The target was a bacterial protein containing a pyridoxamine 5'-phosphate oxidase N-terminal domain, and the binder was an antibody Fv made of a VH and a VL domain. The site posed a mixed chemical problem. Small apolar patches lay among many charged groups of both signs and stretches of exposed backbone, so a binder had to cover the former without stranding charge or leaving polar groups unsatisfied. No laboratory measurement informs this chapter: the structures and the effects on binding are all computed.

Target sequence: MDEVYKFLKENPVFYVATMDGDQPRVRPFGVVALFEDRLYLQTGNIKNVYKQMMKNPKIELCTMSKDGTSWLRVAAEVVHDGRIEARRRMLEENPVLKKLYAEDDGVGEVLWLKNAEATFYSFTEAPRTVKF

Starting binder, VH and VL: VH: DVQLQESGPSLVKPSQTLSLTCSVTGDTIEKFVWSWIRKFPGNRLEYMGYVLNKEDIDYNPSLKSRISITRDTSKNQYYLDLNSVTTEDTATYYCANNGGSYWGQGTLVTVSA VL: DIVLTQSPATLSVTPGNSVSLSCRASQSVSSVLHWYQQKSHESPRLLIKFASTSVSGIPSRFSGSGSGTDFTLSINSVETEDFGMYFCQQRFLFPFTFGGGTKLEIK

Predicted complex (target, then binder):
Amino acid sequence: MDEVYKFLKENPVFYVATMDGDQPRVRPFGVVALFEDRLYLQTGNIKNVYKQMMKNPKIELCTMSKDGTSWLRVAAEVVHDGRIEARRRMLEENPVLKKLYAEDDGVGEVLWLKNAEATFYSFTEAPRTVKF
Amino acid sequence: DVQLQESGPSLVKPSQTLSLTCSVTGDTIEKFVWSWIRKFPGNRLEYMGYVLNKEDIDYNPSLKSRISITRDTSKNQYYLDLNSVTTEDTATYYCANNGGSYWGQGTLVTVSA
Amino acid sequence: DIVLTQSPATLSVTPGNSVSLSCRASQSVSSVLHWYQQKSHESPRLLIKFASTSVSGIPSRFSGSGSGTDFTLSINSVETEDFGMYFCQQRFLFPFTFGGGTKLEIK
């Protein structure tokens, strides 16, 4: 998990795919947090991605390394965490979010990755998989 | 320090459009999600919809395509339009922030011939 | 839509006694359940957010518990000012529905 977290922090724009019925949808995400030995994402409950995640929690995310030689894919199931402590941790780790969100604003939501399978790819080596 | 005030007609005829304004003071409406909620006779509350911006807006399916929520950041106001009203739309209408901590005083709108 | 069922519909209590109000959701709302008080001719007042987090300025006799589908608002040693309507609201998934309410009245 720490290796996945570091890769996402080093390549902070990553793309999250969700299902809208049978239609795949994708959009950029920019933040992650570590809390209680889990990897957290953040979105708003007013966003279509959140509504899609609540109806089908299976997601995949992808990002490319800055030099373009490697990329990461993480397949997982999102789990909603309603607790104020998790919301607060996300804002503390990612202060830029405080421009748009507060821990108790009724909009911001945090979700952690369950049964995650992360695969590291490059052009030169066989893929390597980590599970958490 | 954030205050909300509903304004608009107290009486609307069936088939007309109910139009309400929420005036916000103490902060700019640009950075928060704002909502309309109504309370029917008999104490039933209904969340009508929210607006943040053009892409982040949604309406209760029970209101179908009759509802529109818009905003004017230059006036620091947001609006409710409810088309084709019937007597079943008689209720007290509230504007509120999305977190539920700030509510207007409410305005009773009666739909009657 | 997520349906919230509040029970009982009316609860009569002698001041000084403690009560519990129930809210049950038709599907899990995680812990994203708020409680409001509404007295006659007033706007709703937020009492508890996220099932159990106290709101500043609300008396400590109000507390909330639960997660998933079953939630409880507890009022220890009810005071005369506590009489009125109580609503739960889920904010887990739009539309952010309310329960039908519990009326707390003097016995």

Residues are numbered sequentially along each chain, not by an antibody scheme.

In the starting model, VH Val33, Tyr50 and Leu52 lay against target Ile46, while VH Asp56 and Asp58 formed salt bridges with target Lys47 and Lys51. The side chain of VH Asn98 hydrogen-bonded to the backbone of target Gly106. On the other domain, VL Phe50 covered target Ile84, Arg87 and Asp104, VL Lys49 paired with target Asp104, and VL Phe92 sat against target Met54 and His80. This starting Fv served as the first current lead.

### VH Leu52Arg, VL Thr53Glu and VL Phe94Pro

This variant combined one edit in CDR-H2 with one each in CDR-L2 and CDR-L3. Its predicted affinity increased greatly relative to the starting Fv, and it became the current lead. Leu52 had rested on target Ile46; Arg52 instead reached target Leu100, packing there and hydrogen-bonding to its backbone. Thr53 had made no steady contact, whereas Glu53 packed on target Ile84, though close to the like charge of Glu85. Phe94 had only brushed target Lys51, and Pro94 settled against target Asn45 and Ile46. VH Tyr50 gave up its hydrogen bonds to Ile46 and Lys51 but gained packing on target Val107. Arginine's longer, polar side chain plausibly helped at position 52, but the three edits were not separated.

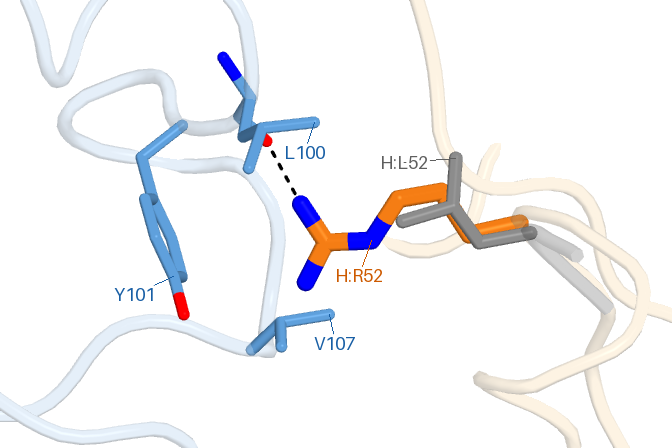
VH Leu52Arg with target Leu100, Tyr101 and Val107, the old side chain in gray, the new one in orange and the target's residues in blue. Dashes in these pictures mark polar contacts in a single prediction; a bond that most other predictions lack is treated as absent in the text.

### VH Asp58Asn, VL Ser31Ala and VL Phe92Tyr

These edits fell in CDR-H2, CDR-L1 and CDR-L3. The binder bearing them was predicted to underperform the current lead by a wide margin, and the lead was retained. In that lead, VH Asp58 packed on target Ile46, the side chain of VL Ser31 hydrogen-bonded to the backbone of target Gly82 and Arg83, and VL Phe92 packed on target Met54 and His80 while its backbone hydrogen-bonded to target Tyr50. The variant could not be placed reliably, so no new contacts could be compared. Alanine has no hydroxyl with which to replace the serine hydrogen bonds, which may have contributed.

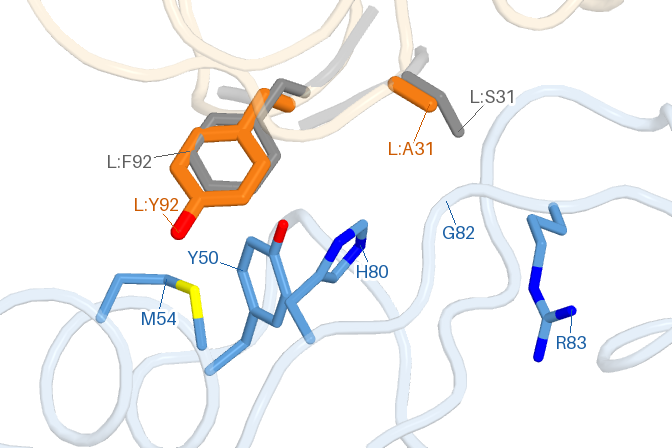
VL Phe92Tyr and VL Ser31Ala with target Tyr50, Met54, His80, Gly82 and Arg83.

### VH Asp56Glu and VH Gly99Ala

One edit lengthened an acidic side chain in CDR-H2; the other added a methyl group in CDR-H3. Together they were expected to weaken binding, by a plain margin, and were not carried forward. Asp56 had merely grazed target Ile46, and Glu56 packed on it more fully. Residue 99 stayed lightly in touch with target Asp104 and Asp105 but no longer met Gly106. The contacts do not account for the loss, and neither edit could be singled out.

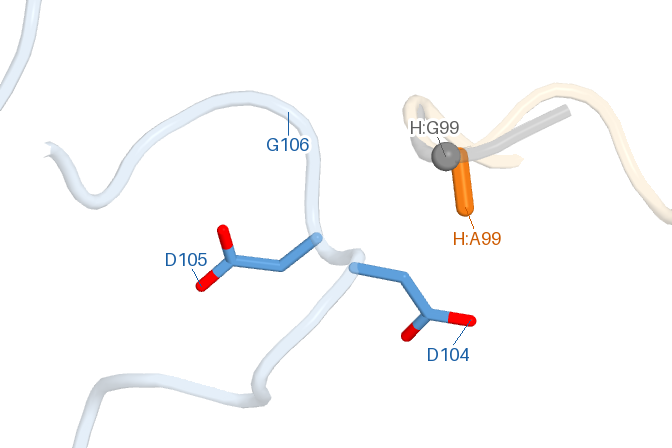
VH Gly99Ala with target Asp104, Asp105 and Gly106.

### VH Val33Ile, VH Asp56Ala and VH Asn98Ile

This variant altered all three heavy-chain loops. It was dropped, being predicted to bind the target far worse than the current lead. There, Val33 packed on target Val107, Asp56 touched Ile46 only lightly, and the Asn98 side chain hydrogen-bonded to the backbone of target Asp105 and Gly106. No dependable pose emerged for the variant. Isoleucine cannot form the side-chain hydrogen bonds that asparagine made at position 98, a likely though unisolated part of the cost.

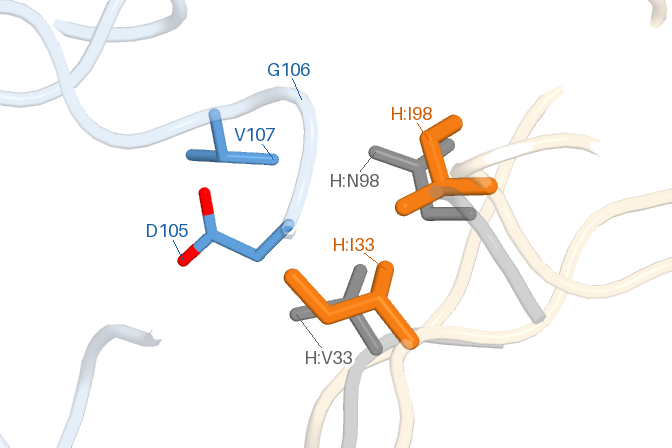
VH Asn98Ile and VH Val33Ile with target Asp105, Gly106 and Val107.

### VH Thr28Ile and VH Asp58Tyr

The first edit lay in CDR-H1 and the second in CDR-H2. The variant's affinity was predicted to rise above that of the current lead, by a plain margin, and both edits were carried forward. Residue 28 made no steady target contact before or after. Asp58 and Tyr58 both packed on target Ile46, but tyrosine offered a larger, aromatic surface in place of a charge. That exchange probably suited the apolar isoleucine better, although the share owed to Thr28Ile remained unknown.

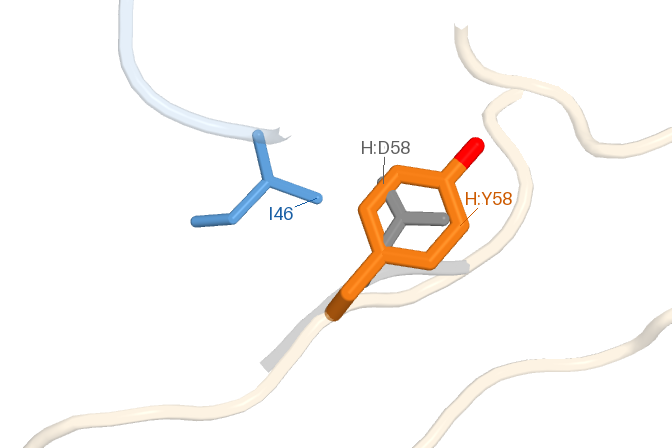
VH Asp58Tyr with target Ile46.

### VL Phe92Asn and VL Phe96Ile

Both edits replaced aromatic residues in CDR-L3. Compared with the current lead, the predicted binding outcome was a large loss, and the lead stood. Phe92 had packed on target Met54 and His80 with a backbone hydrogen bond to Tyr50, while Phe96 had packed on target Asn45. The variant's pose was too uncertain to show what replaced those contacts. The loss of two aromatic surfaces is a reasonable explanation, but the pair could not be divided.

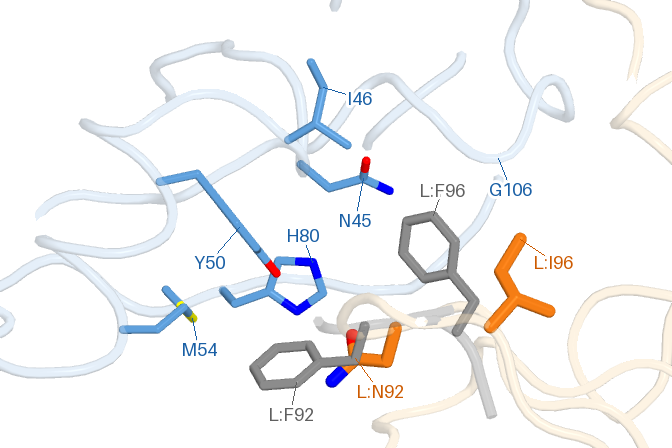
VL Phe92Asn and VL Phe96Ile with target Asn45, Ile46, Tyr50, Met54, His80 and Gly106.

### VH Asp56Glu and VH Asn98Phe

Here the CDR-H2 edit Asp56Glu was paired with an aromatic replacement in CDR-H3. Predicted affinity decreased greatly relative to the current lead, which was kept. Asp56 had contributed only a slight contact with target Ile46, whereas Asn98 had held the backbone of target Asp105 and Gly106 through its side chain. The model did not settle on a trustworthy arrangement for the variant. Phenylalanine, like isoleucine at this position, has no side-chain group able to restore those hydrogen bonds, which may explain part of the fall.

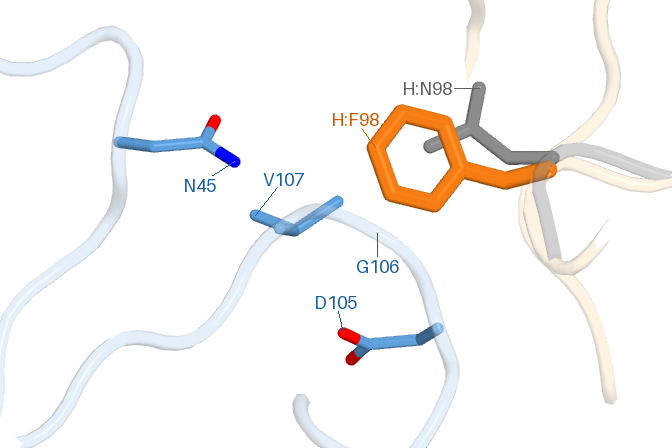
VH Asn98Phe, laid onto the earlier design's pose, with target Asn45, Asp105, Gly106 and Val107.

### VH Gly99Gln, VL Phe50Ser and VL Phe92Trp

These edits enlarged a CDR-H3 residue, shrank one in CDR-L2 and exchanged one aromatic for another in CDR-L3. The binder bearing them was predicted to underperform the current lead severely, and none was retained. Gly99 had lightly met target Asp104 and Asp105; Phe50 had covered Ile84, Arg87 and Asp104; Phe92 had occupied the Met54 and His80 surface. The new arrangement was unresolved. Serine is much smaller than phenylalanine and probably could not cover the same area, but the effect of each edit was not isolated.

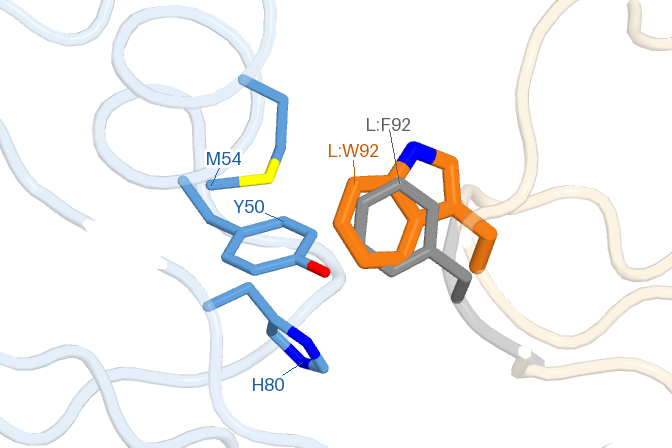
VL Phe92Trp with target Tyr50, Met54 and His80.

### VL Ser31Leu, VL Phe92Met and VL Phe96Asn

All three edits were in the light chain, one in CDR-L1 and two in CDR-L3. They were expected to weaken binding, by a plain margin, so the current lead did not change. Leu31 packed on target Gly82 and Arg83 but lost serine's hydrogen bond to the Gly82 backbone. Met92 kept its backbone hydrogen bond to Tyr50 and its packing on His80, yet no longer packed on Met54. Asn96 lost steady contact with target Asn45, although the backbone of VL Arg91 gained a hydrogen bond to that residue. VL Ser30 also lost its contacts with His80. The reduced packing was consistent with the outcome.

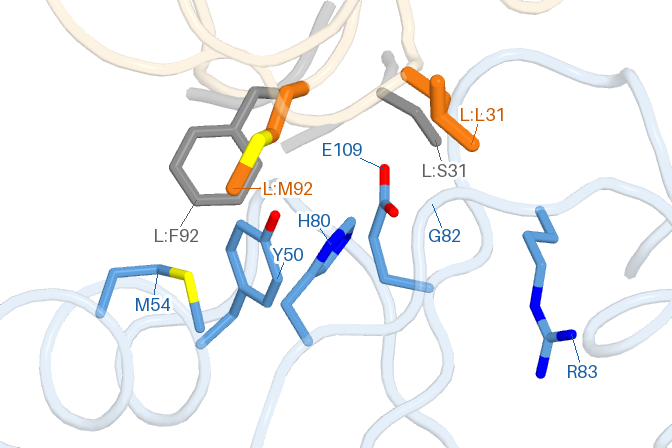
VL Phe92Met and VL Ser31Leu with target Tyr50, Met54, His80, Gly82, Arg83 and Glu109.

### VH Arg52Ser, VL Pro94Asp and VL Phe96Val

This variant changed one CDR-H2 residue and two in CDR-L3. It was dropped, with predicted binding far worse than that of the current lead. Arg52 had packed on target Leu100 and hydrogen-bonded to its backbone, Pro94 had packed on Ile46, and Phe96 on Asn45. No firm pose was obtained for their replacements. Serine's shorter side chain may have been unable to reach Leu100, though the other two edits could equally have contributed.

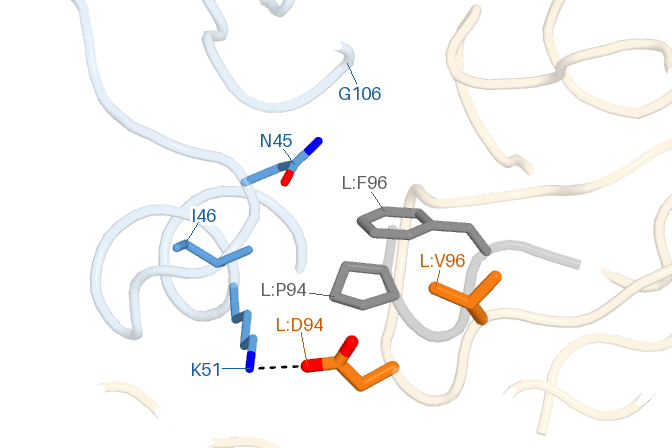
VL Pro94Asp and VL Phe96Val with target Asn45, Ile46, Lys51 and Gly106.

### VH Ile29Pro, VH Lys31Asn and VH Gly99Ala

Two edits fell in CDR-H1, and Gly99Ala returned in new company. The variant's affinity was predicted to rise above that of the current lead, by a plain margin, and all three edits were carried forward. Residue 29 had no steady contact in either form. Lys31 had also made none, but the Asn31 side chain hydrogen-bonded to the backbone of target Lys98 and Tyr101 and packed on Leu100 and Tyr101. Ala99 packed on target Asp104, where glycine had only skimmed it. Asparagine's uncharged polar group probably suited the exposed backbone, but the gain belonged to the combination.

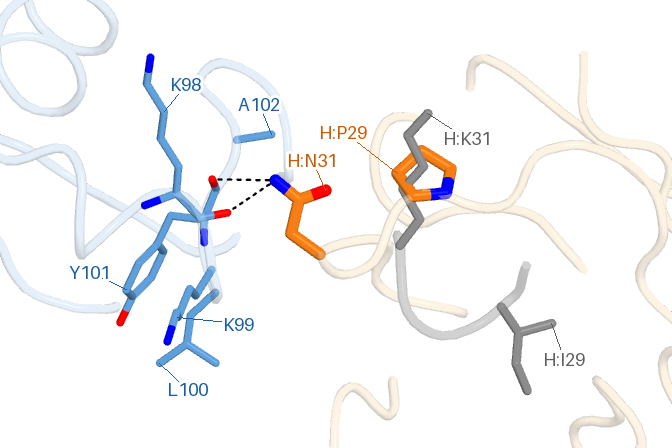
VH Lys31Asn and VH Ile29Pro with target Lys98, Lys99, Leu100, Tyr101 and Ala102.

### VL Val32Arg, VL Glu53Thr and VL Pro94Ser

The edits were spread across the three light-chain loops. Against the current lead, the predicted binding outcome was a large loss, and none was kept. Val32 had made only marginal contacts, while Arg32 packed on target His80 and Gly82, formed a salt bridge with Glu109 and hydrogen-bonded to the Gly108 backbone. VH Arg52 also gained a salt bridge with target Asp105. Against this, Thr53 barely met Ile84, Ser94 loosened its hold on Asn45 and Ile46, VL Phe50 lost packing on Arg87, and VL Leu93 lost packing on Met54. The added charge pairing apparently did not offset the lost packing.

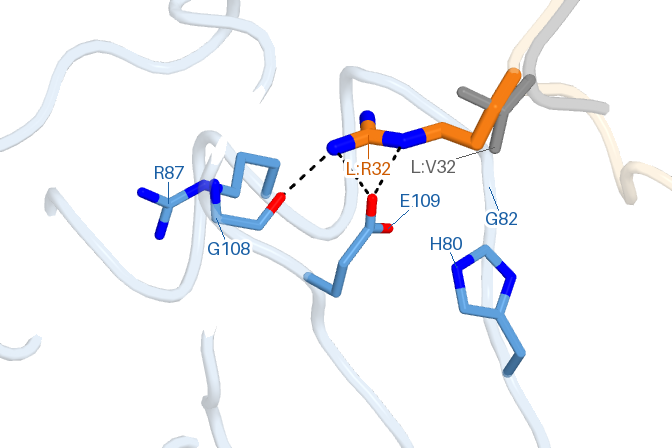
VL Val32Arg with target His80, Gly82, Arg87, Gly108 and Glu109.

### VH Tyr50Asn, VL Ser30Ile and VL Phe50Arg

This variant changed residue 50 in both domains and residue 30 in CDR-L1. Predicted affinity decreased greatly relative to the current lead, which was retained. VH Tyr50 had packed on target Ile46 and Val107; Asn50 hardly touched Ile46. VL Ile30 kept its packing on His80 but lost serine's hydrogen bond. VL Arg50 hydrogen-bonded to the Gly82 backbone and packed on Arg87, but gave up Ile84 and Asp104. Placing arginine beside target Arg87 brought like charges together, a probable penalty within the combined loss.

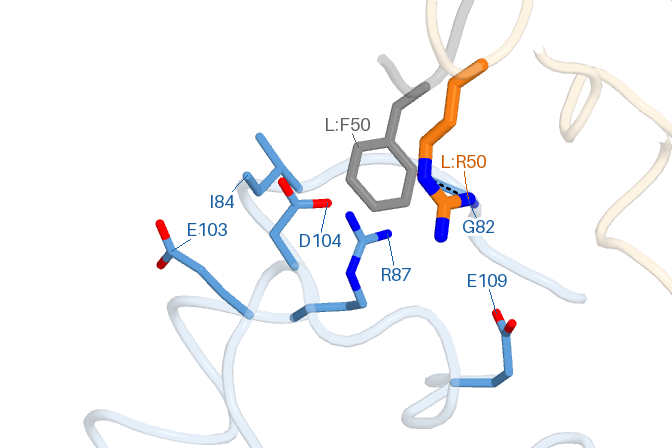
VL Phe50Arg with target Gly82, Ile84, Arg87, Glu103, Asp104 and Glu109.

### VL Ser30Gln, VL Val32Asn and VL Glu53Leu

Two edits lay in CDR-L1 and one in CDR-L2. The binder bearing them was predicted to underperform the current lead by a wide margin, and the lead stayed in place. Gln30 preserved both the hydrogen bond and the packing on target His80. Asn32 gained a hydrogen bond to Arg87, and Leu53 still packed on Ile84 without a charge near Glu85. Elsewhere, VH Ala99 lost packing on Asp104 and VL Leu93 lost packing on Met54. These modest losses do not clearly explain so large a drop.

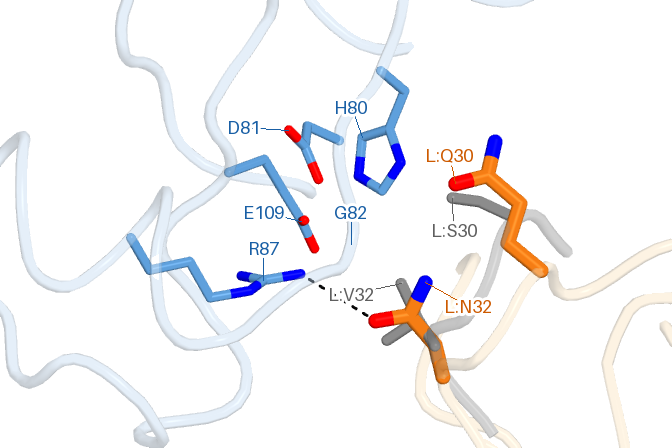
VL Ser30Gln and VL Val32Asn with target His80, Asp81, Gly82, Arg87 and Glu109.

### VH Arg52Pro, VH Asn98Leu and VH Ala99Val

One edit lay in CDR-H2 and two were adjacent in CDR-H3. Together they were expected to weaken binding greatly, and the current lead was unchanged. Arg52 had engaged target Leu100, the Asn98 side chain had hydrogen-bonded to the backbone of Asp105 and Gly106, and Ala99 had packed on Asp104. The variant yielded no pose firm enough to compare. Neither proline nor leucine has a side chain able to restore the hydrogen bonds at positions 52 and 98, a likely contribution to the loss.

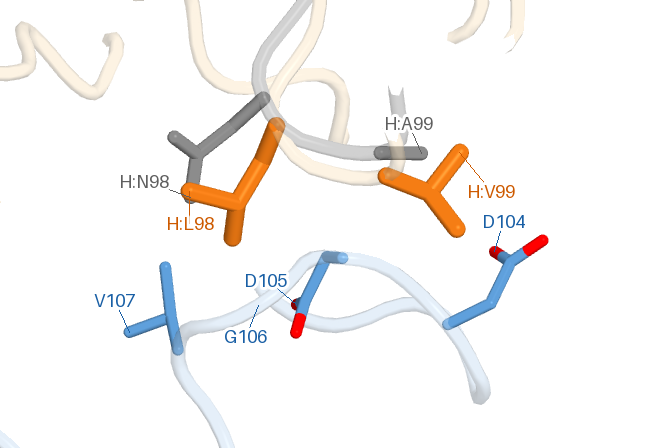
VH Asn98Leu and VH Ala99Val, laid onto the earlier design's pose, with target Asp104, Asp105, Gly106 and Val107.

### The best design and what the site favored

The overall best was the variant that introduced VH Ile29Pro, Lys31Asn and Gly99Ala, built on the earlier VH Leu52Arg, Thr28Ile and Asp58Tyr and VL Thr53Glu and Phe94Pro. Its predicted binding was far better than that of the starting Fv.

Best design, VH and VL: VH: DVQLQESGPSLVKPSQTLSLTCSVTGDIPENFVWSWIRKFPGNRLEYMGYVRNKEDIYYNPSLKSRISITRDTSKNQYYLDLNSVTTEDTATYYCANNAGSYWGQGTLVTVSA VL: DIVLTQSPATLSVTPGNSVSLSCRASQSVSSVLHWYQQKSHESPRLLIKFASESVSGIPSRFSGSGSGTDFTLSINSVETEDFGMYFCQQRFLPPFTFGGGTKLEIK

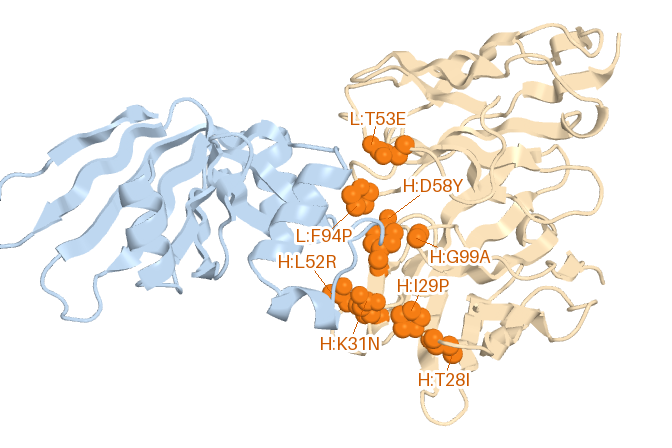
The whole complex of the best design, with the target in pale blue, the binder in pale orange and the side chains that differ from the start as orange spheres.

The predictions favored a heavy chain that met the target's backbone with polar side chains. Asn31 served Lys98 and Tyr101, Arg52 served Leu100, and Asn98 served Asp105 and Gly106. Every apolar replacement tried at position 98 accompanied a large loss, as did serine or proline at position 52. Tyrosines at VH 50 and 58 suited the apolar surface around Ile46.

In the light chain, the predictions favored keeping Phe50 over Ile84, Arg87 and Asp104, Phe92 against Met54 and His80, and Phe96 against Asn45. No replacement at these positions appeared in an improved variant, not even another aromatic at 92. Pro94 complemented Asn45 and Ile46 better than the serine or aspartate tried there, as far as combined edits can show. Ser30 and Ser31 supplied small polar contacts to His80 and Gly82 and were best left alone.

Some lessons stayed open. Alanine at VH 99 appeared in both a losing and a winning combination, while the larger glutamine and valine appeared only in losing ones. Glu53 in VL covered Ile84 despite its proximity to Glu85, and its removal was never tested alone. The predictions advised against placing positive charge beside Arg87, trading aromatic cover for small or polar side chains, and assuming that a new salt bridge would repay lost packing.